# Editing a minibinder against a cytochrome c domain protein

The starting design is an 80-residue minibinder that rests its strands, a helix and nearby loops against a mostly loop-built surface. Its target is a Planctomycete-type cytochrome c domain-containing protein from unclassified Ignavibacteria.

Target: MKKIFPLLLLLFYAGCDDTTTNIDDEIIPDSNVSYSKHIQPVFDAKCVNCHGAGTTEAGLDLTTWAGTTADPSIVSRGEPDNSKLVWTTEYPSRAGFPQMPPTDSPYLPFTTNQLKGLKTWIAEGAINN

Starting design: GKRLSPNVVLAEDGSLEVIATDERDFRRGIREARRILRKNRRALRRLRRILRRAKRNGFNLFLPFKNEKGEPVYFLRVRV

In silico complex, binder last:
């Protein structure tokens, strides 16, 4: 019993910074995808540094649903396969479209689950849910 | 991807891609895609829906975007 006490102290030290969630570990469901719960957090983690209210690269503001859906060529409701947001976030990006997140940035590509989730949300109407 | 015509590619995910660097070739590629898909009624219906939505919703498939080299690219994808 007393031999476990030193191990528990080591676990306390290891756990001091475990309160943060890695967005790449979050699972987006196969259907009924929520913009606020599933999509916006991915944008917050990977996109808004360049596509935020203070910096809107290409005029794209990904900090809100309204900004995300403002241009129907970026997000074409019901048409994930013809949305520039999908083309550029595929890895590698389609048709030579610039890779997003940029390959020289600190941000990892969308995971397979994140890309599928984005496509599903768009296919479901890109609604503000 | 496998090139099926001058402006149409079959992608590895099984979708058809129309890819062109000017609007005339893009419109030609849409006609090529219709011809390729002529016996696939579901895919033709999807293509017609994509084009109709682009016209009605302000989606402009004919506005190019630029690739990493700065070249204009017209792109359309249809599942088959």
């Amino acid at each position: 019993m007393k031999k476990i006490f030193p191990l528990l102290l080591l676990l306390f030290y290891a756990g001091c910074d475990d309160t943060t969630t890695n967005i790449d570990d979050e699972i987006i469901p196969d259907s009924n995808v929520s913009y606020s719960k599933h999509i916006q957090p991915v944008f917050d983690a990977k996109c808004v540094n360049c596509h935020g209210a203070g910096t809107t690269e290409a005029g794209l503001d990904l900090t809100t649903w309204a900004g995300t859906t403002a241009d129907p060529s970026i997000v074409s409701r019901g048409e994930p396969d013809n949305s520039k947001l999908v083309w550029t976030t595929e890895y590698p990006s389609r048709a030579g479209f610039p890779q997003m997140p940029p390959t020289d940035s600190p941000y990892l590509p969308f995971t397979t689950n994140q890309l599928k989730g984005l496509k599903t949300w768009i296919a479901e109407g890109a609604i503000n849910n | 991807g496998k090139r099926l015509s001058p402006n149409v590619v079959l992608a590895e995910d099984g979708s058809l891609e129309v890819i062109a660097t000017d609007e005339r070739d893009f419109r030609r590629g849409i006609r090529e895609a219709r011809r390729i898909l002529r016996k696939n009624r579901r895919a033709l219906r999807r293509l017609r829906r994509i084009l109709r939505r682009a016209k009605r919703n302000g989606f402009n498939l004919f506005l190019p975007f630029k690739n990493e080299k700065g070249e204009p690219v017209y792109f359309l994808r249809v599942r088959v």

Binder Phe65 and Phe75 lie against target Trp87, while charged binder residues pair with target Glu79, Asp81, Glu90 and Arg94. All structures and binding outcomes here are computed, not measured. Each variant is made from, and compared with, the best design so far, called the reference.

## The strand face

What happens with binder Phe75 to Asn, which replaces a ring lying against target Trp87, Arg94 and Ala95?

Prediction: The edit is expected to hurt badly, and the binder can no longer be placed reliably. A short, polar amide probably cannot cover the nonpolar surface that the ring buries.

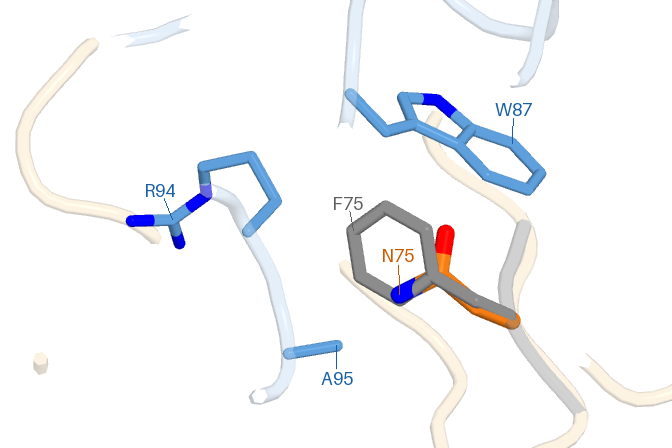
Phe75 to Asn laid onto the reference pose, with the old side chain gray, the new one orange, and target Trp87, Arg94 and Ala95 blue. Each close-up shows one of several predicted models, with close polar atoms joined by dashes; the discussion ignores those that don't recur across predictions.

Binder Arg77 forms salt bridges with target Asp81 and Glu90, and its backbone hydrogen-bonds to target Asn82. How does Arg77 to Gly fare?

Prediction: It is predicted to diminish binding sharply. No dependable complex emerges. Glycine gives up the charge pairing and may also loosen the strand.

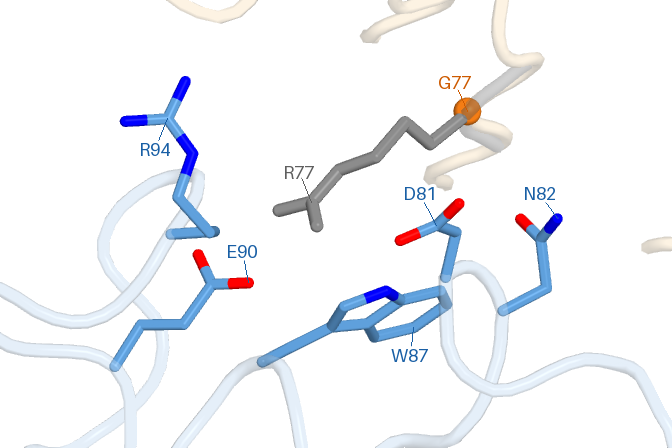
Arg77 to Gly on the reference pose, near target Asp81, Asn82 and Glu90.

What about binder Glu17 to Tyr, where the glutamate forms a salt bridge with target Arg94?

Prediction: This is expected to be very damaging, leaving the binder's position uncertain. Tyrosine is bulky and neutral, so the missing negative charge is a likely cause.

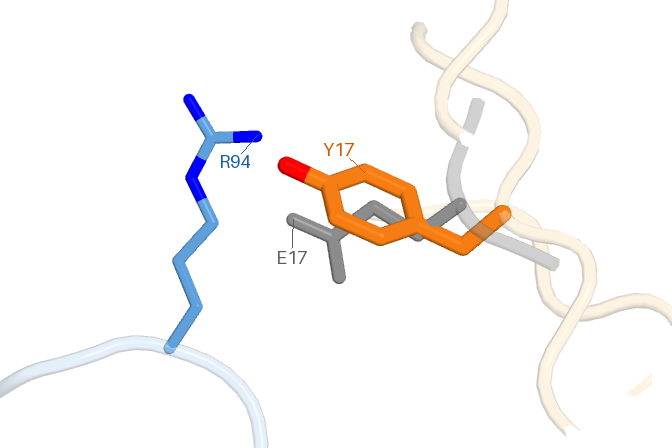
Glu17 to Tyr beside target Arg94.

Binder Asn67 rests on target Gly96. What does Asn67 to Trp do?

Prediction: Binding is predicted to diminish greatly, with no convincing fit. Glycine lets a partner come close to the target's backbone, which may leave no room for an indole ring.

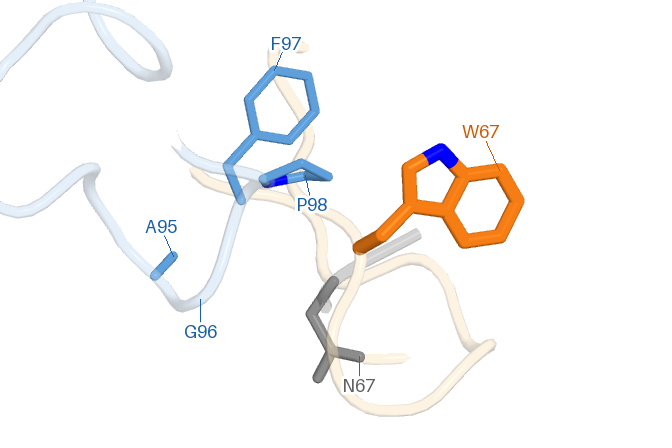
Asn67 to Trp on the reference pose, by target Ala95, Gly96, Phe97 and Pro98.

How does binder Phe75 to His do in the spot against target Trp87, Arg94 and Ala95?

Prediction: The edit is predicted to be highly damaging. The model cannot settle on a placement. Histidine keeps a ring, but probably one too polar for this patch.

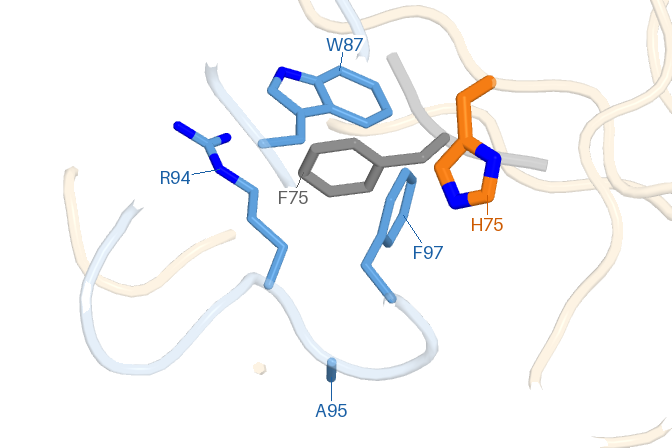
Phe75 to His among target Trp87, Arg94, Ala95 and Phe97.

## The helix beside target Glu79

Binder Arg49 pairs with target Glu79. What follows from Arg49 to Pro?

Prediction: It is predicted to be tolerated, and the reference stays. Proline makes no lasting target contact, but binder Ile50 now leans on Glu79. The salt bridge seems dispensable, perhaps because binder Arg53 also pairs with that glutamate.

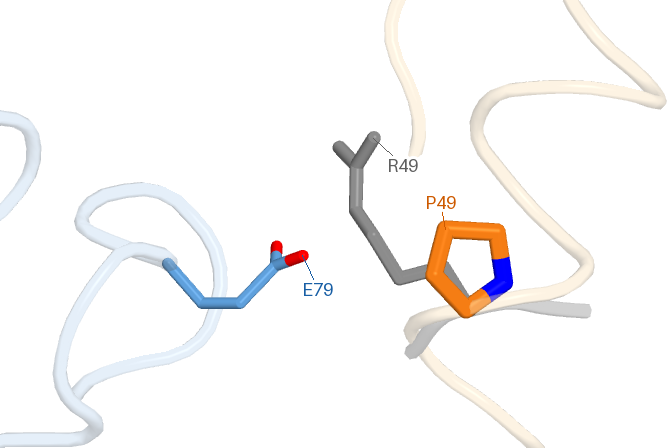
Arg49 to Pro near target Glu79.

And binder Ile50 to Val, at a position that only grazes target Glu79 and Asn82?

Prediction: Little change in binding is expected, and the edit is not kept. Valine grazes the same residues, so the lost carbon probably contributes little.

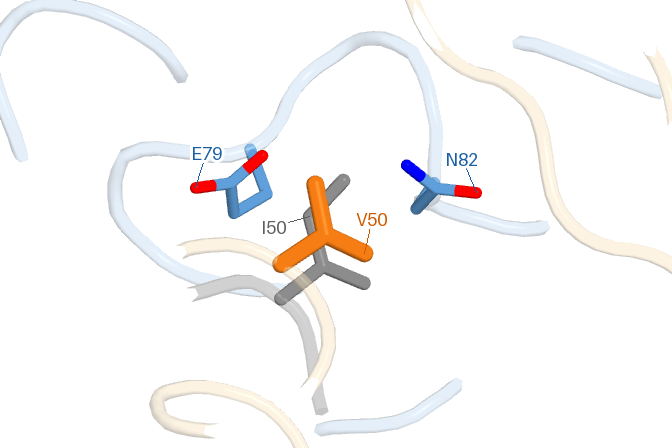
Ile50 to Val near target Glu79 and Asn82.

## The strands facing the target's Arg94 loop

Binder Ala11 just brushes target Arg94. What does Ala11 to Leu bring?

Prediction: The edit is expected to hurt. Leucine gains no firmer contact, while binder Arg49 loses its bridge to target Glu79 and binder Arg79 stops packing against target Asp81. The added bulk may disturb how the binder sits.

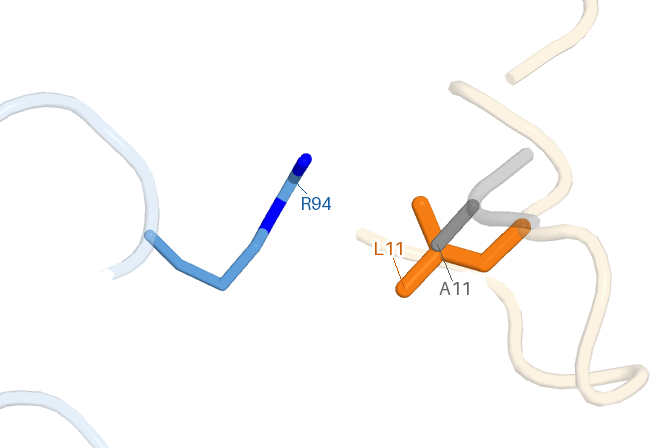
Ala11 to Leu near target Arg94.

What comes of binder Asn67 to Leu, at the contact with target Gly96?

Prediction: It is predicted to diminish binding severely, and no trustworthy arrangement is found. Leucine is near asparagine in size, so polarity or shape probably matters as well as bulk.

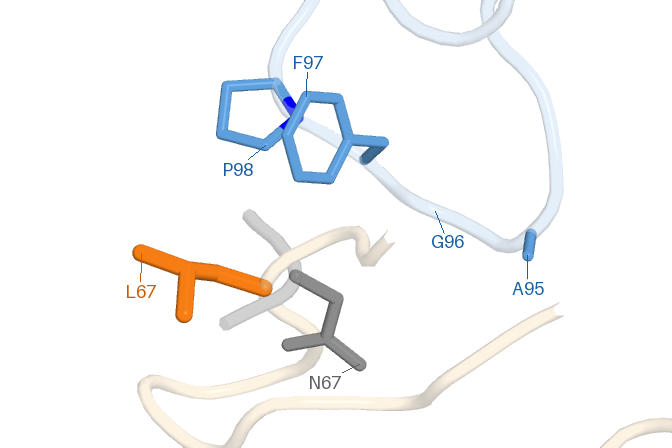
Asn67 to Leu on the reference pose, by target Gly96 and its neighbours.

Binder Arg49 pairs with target Glu79, binder Phe65 touches target Lys84, Trp87 and Phe97, and binder Phe75 meets target Trp87, Arg94 and Ala95. What if Arg49 to Gln, Phe65 to Trp and Phe75 to Lys come together?

Prediction: The combination is expected to hurt greatly. The binder has no clear position. A charge in the nonpolar patch is one suspect, but this variant cannot separate the edits.

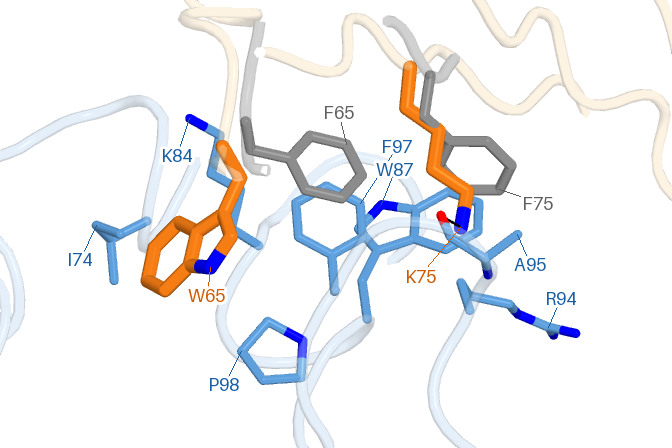
Phe65 to Trp and Phe75 to Lys, with target Lys84, Trp87, Arg94 and Phe97.

How does binder Asn67 to Arg fare where the amide meets target Gly96?

Prediction: It is predicted to be damaging. Arginine still touches Gly96, but the binder shifts. A flexible, polar chain may adapt better than leucine or tryptophan while still fitting less well than asparagine.

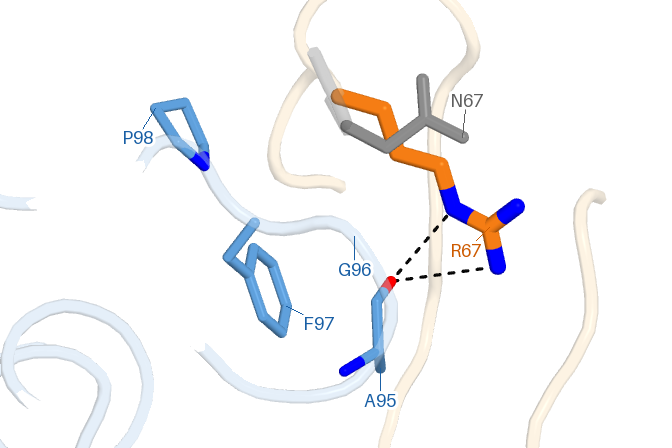
Asn67 to Arg by target Ala95, Gly96, Phe97 and Pro98.

What does binder Phe75 to Met do to the packing with target Trp87, Arg94 and Ala95?

Prediction: The edit is predicted to be tolerated, though it is not adopted. Methionine holds Trp87 and Arg94 but not Ala95. The binder also loses Arg49's bridge to target Glu79 and Arg79's packing against target Asp81. Nonpolar bulk appears to matter more here than an aromatic ring.

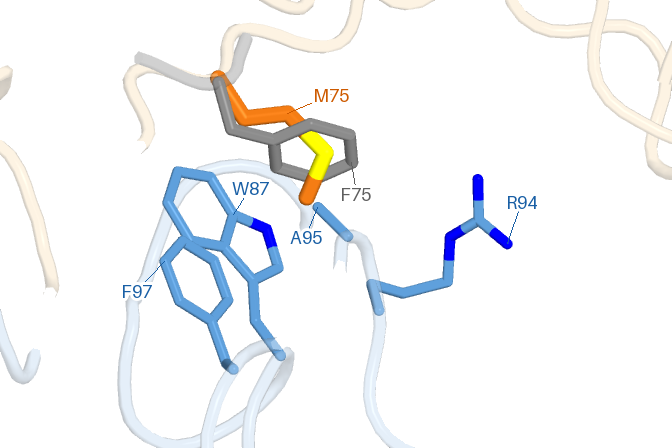
Phe75 to Met among target Trp87, Arg94, Ala95 and Phe97.

And binder Phe75 to Lys alone, replacing that same ring against target Trp87, Arg94 and Ala95?

Prediction: Expected binding diminishes steeply, without a credible complex. Lysine is long like methionine, but burying its charge is probably costly. This edit could account for the earlier combination's result, leaving Phe65 to Trp unjudged.

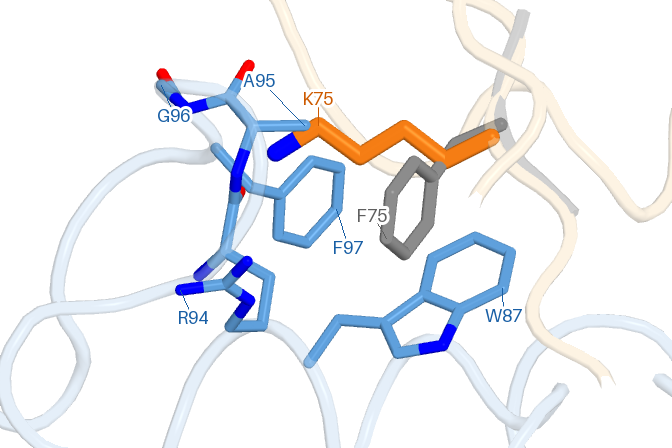
Phe75 to Lys on the reference pose, near target Trp87, Arg94 and Phe97.

What is the effect of binder Glu17 to Asn, at the salt bridge with target Arg94?

Prediction: This is expected to hurt severely, and the docking becomes unreliable. Small and large neutral replacements both fare poorly, which suggests that the charge is what counts.

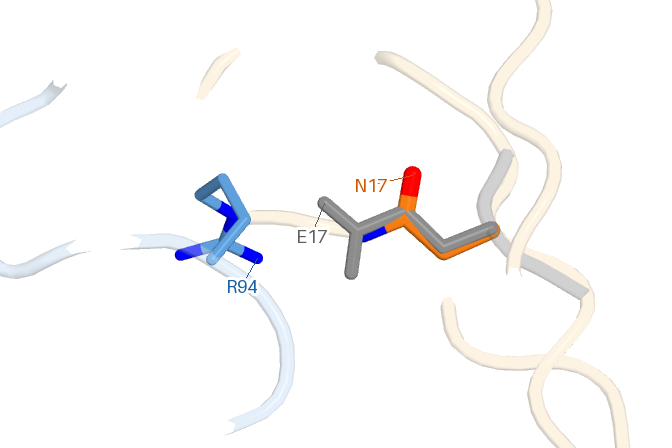
Glu17 to Asn on the reference pose, beside target Arg94.

## The rim and neighbouring strands

Binder Lys2, Arg3 and Ser15 have no persistent target contacts. What happens with Lys2 to Leu, Arg3 to Gln and Ser15 to Thr together?

Prediction: The set is predicted to boost binding, and this variant becomes the reference. Thr15 lightly touches target Asp81, the other new residues stay clear, and binder Arg79 no longer packs against Asp81. These contacts do not explain the gain, and no single edit can be credited.

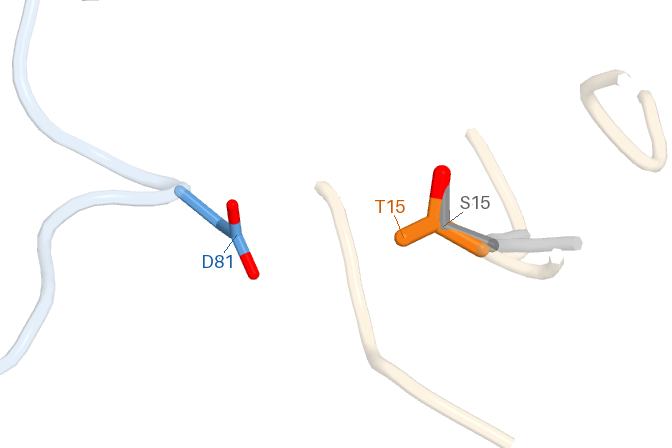
Ser15 to Thr near target Asp81.

What about binder Leu63 to Gln, at a loop position with no regular hold on the target?

Prediction: It is expected to help and is carried forward. Glutamine makes no stable contact either, so the cause is unclear. A polar side chain may simply suit this loop better.

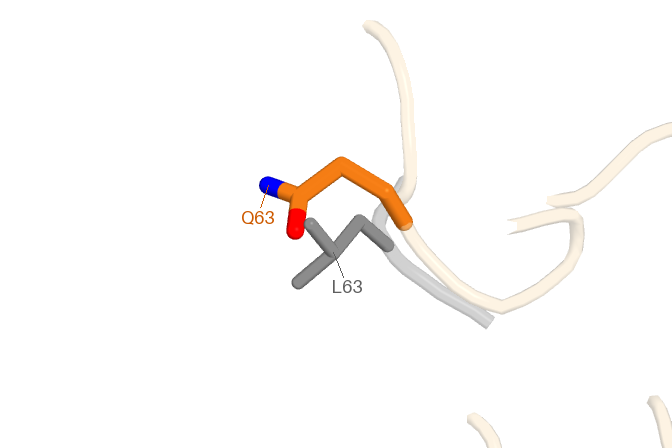
Leu63 to Gln, with no target residue close enough to draw.

Binder Phe59, in a loop, lies against target Pro72 and Ser73. How does Phe59 to Val fare?

Prediction: The edit is predicted to be advantageous and joins the reference. Valine touches the same residues, so the contacts give no clear reason, though a compact side chain may sit more easily there.

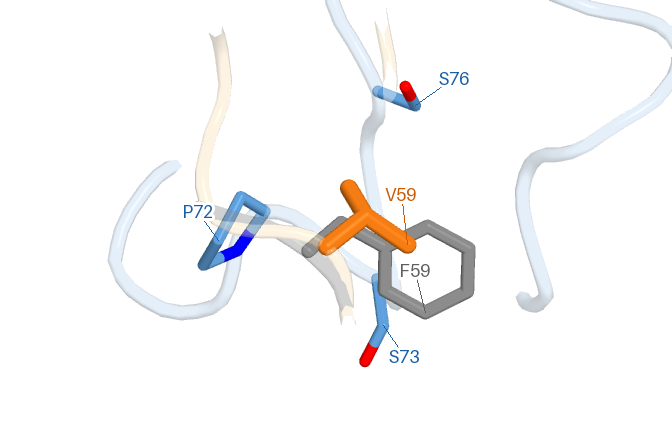
Phe59 to Val near target Pro72, Ser73 and Ser76.

Binder Val73, in a strand, presses against target Phe97. What does Val73 to Pro do?

Prediction: It is predicted to be very damaging. Proline meets target Ala95 instead, and the backbone of binder Gln63 gains a hydrogen bond to target Lys84. Binder Arg53, Phe65 and Asn67 lose contacts with target Gly78, Trp87 and Gly96, respectively. Lacking a backbone NH, proline probably distorts the strand that also carries Phe75 and Arg77.

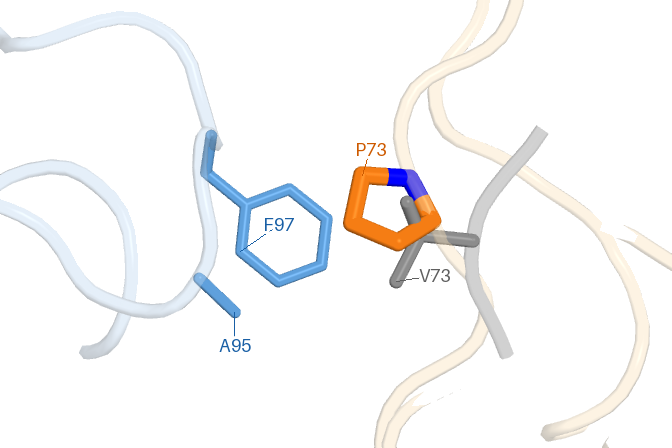
Val73 to Pro near target Ala95 and Phe97.

## The whole interface

The best design carries Lys2 to Leu, Arg3 to Gln, Ser15 to Thr, Leu63 to Gln and Phe59 to Val. It is predicted to bind far better than the start, with a confidently modelled interface.

Final design: GLQLSPNVVLAEDGTLEVIATDERDFRRGIREARRILRKNRRALRRLRRILRRAKRNGVNLFQPFKNEKGEPVYFLRVRV

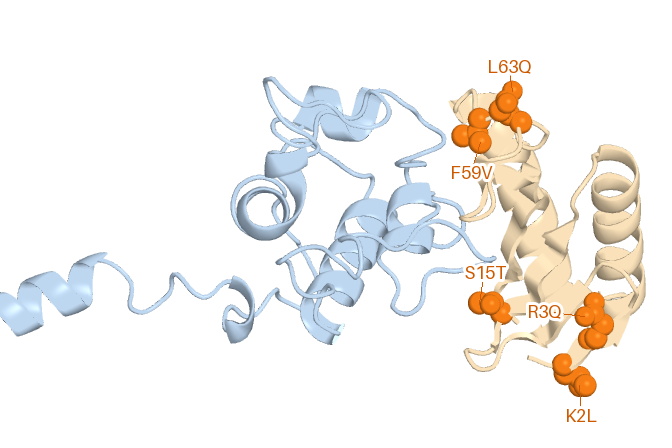
The final complex, with the target pale blue, the binder pale orange and side chains that differ from the start as orange spheres.

The predictions favor a nonpolar centre, with binder Phe65 and Phe75 covering target Trp87 and Phe97. Position 75 accepts methionine, but none of the polar or charged residues tried. Around this centre they favor an acid at binder position 17 for target Arg94, arginine at 77 near target Asp81 and Glu90, and a small, polar asparagine at 67 against target Gly96. Binder Arg53 and Glu68 add hydrogen bonds to the target's backbone, though no variant tests them.

Binder helix positions 49 and 50 appear forgiving, and the predicted gains come at the margins, including valine at 59 and glutamine at 63. The predictions argue against extra bulk at 11, proline in the strand at 73, and removing the charge at 17 or 77.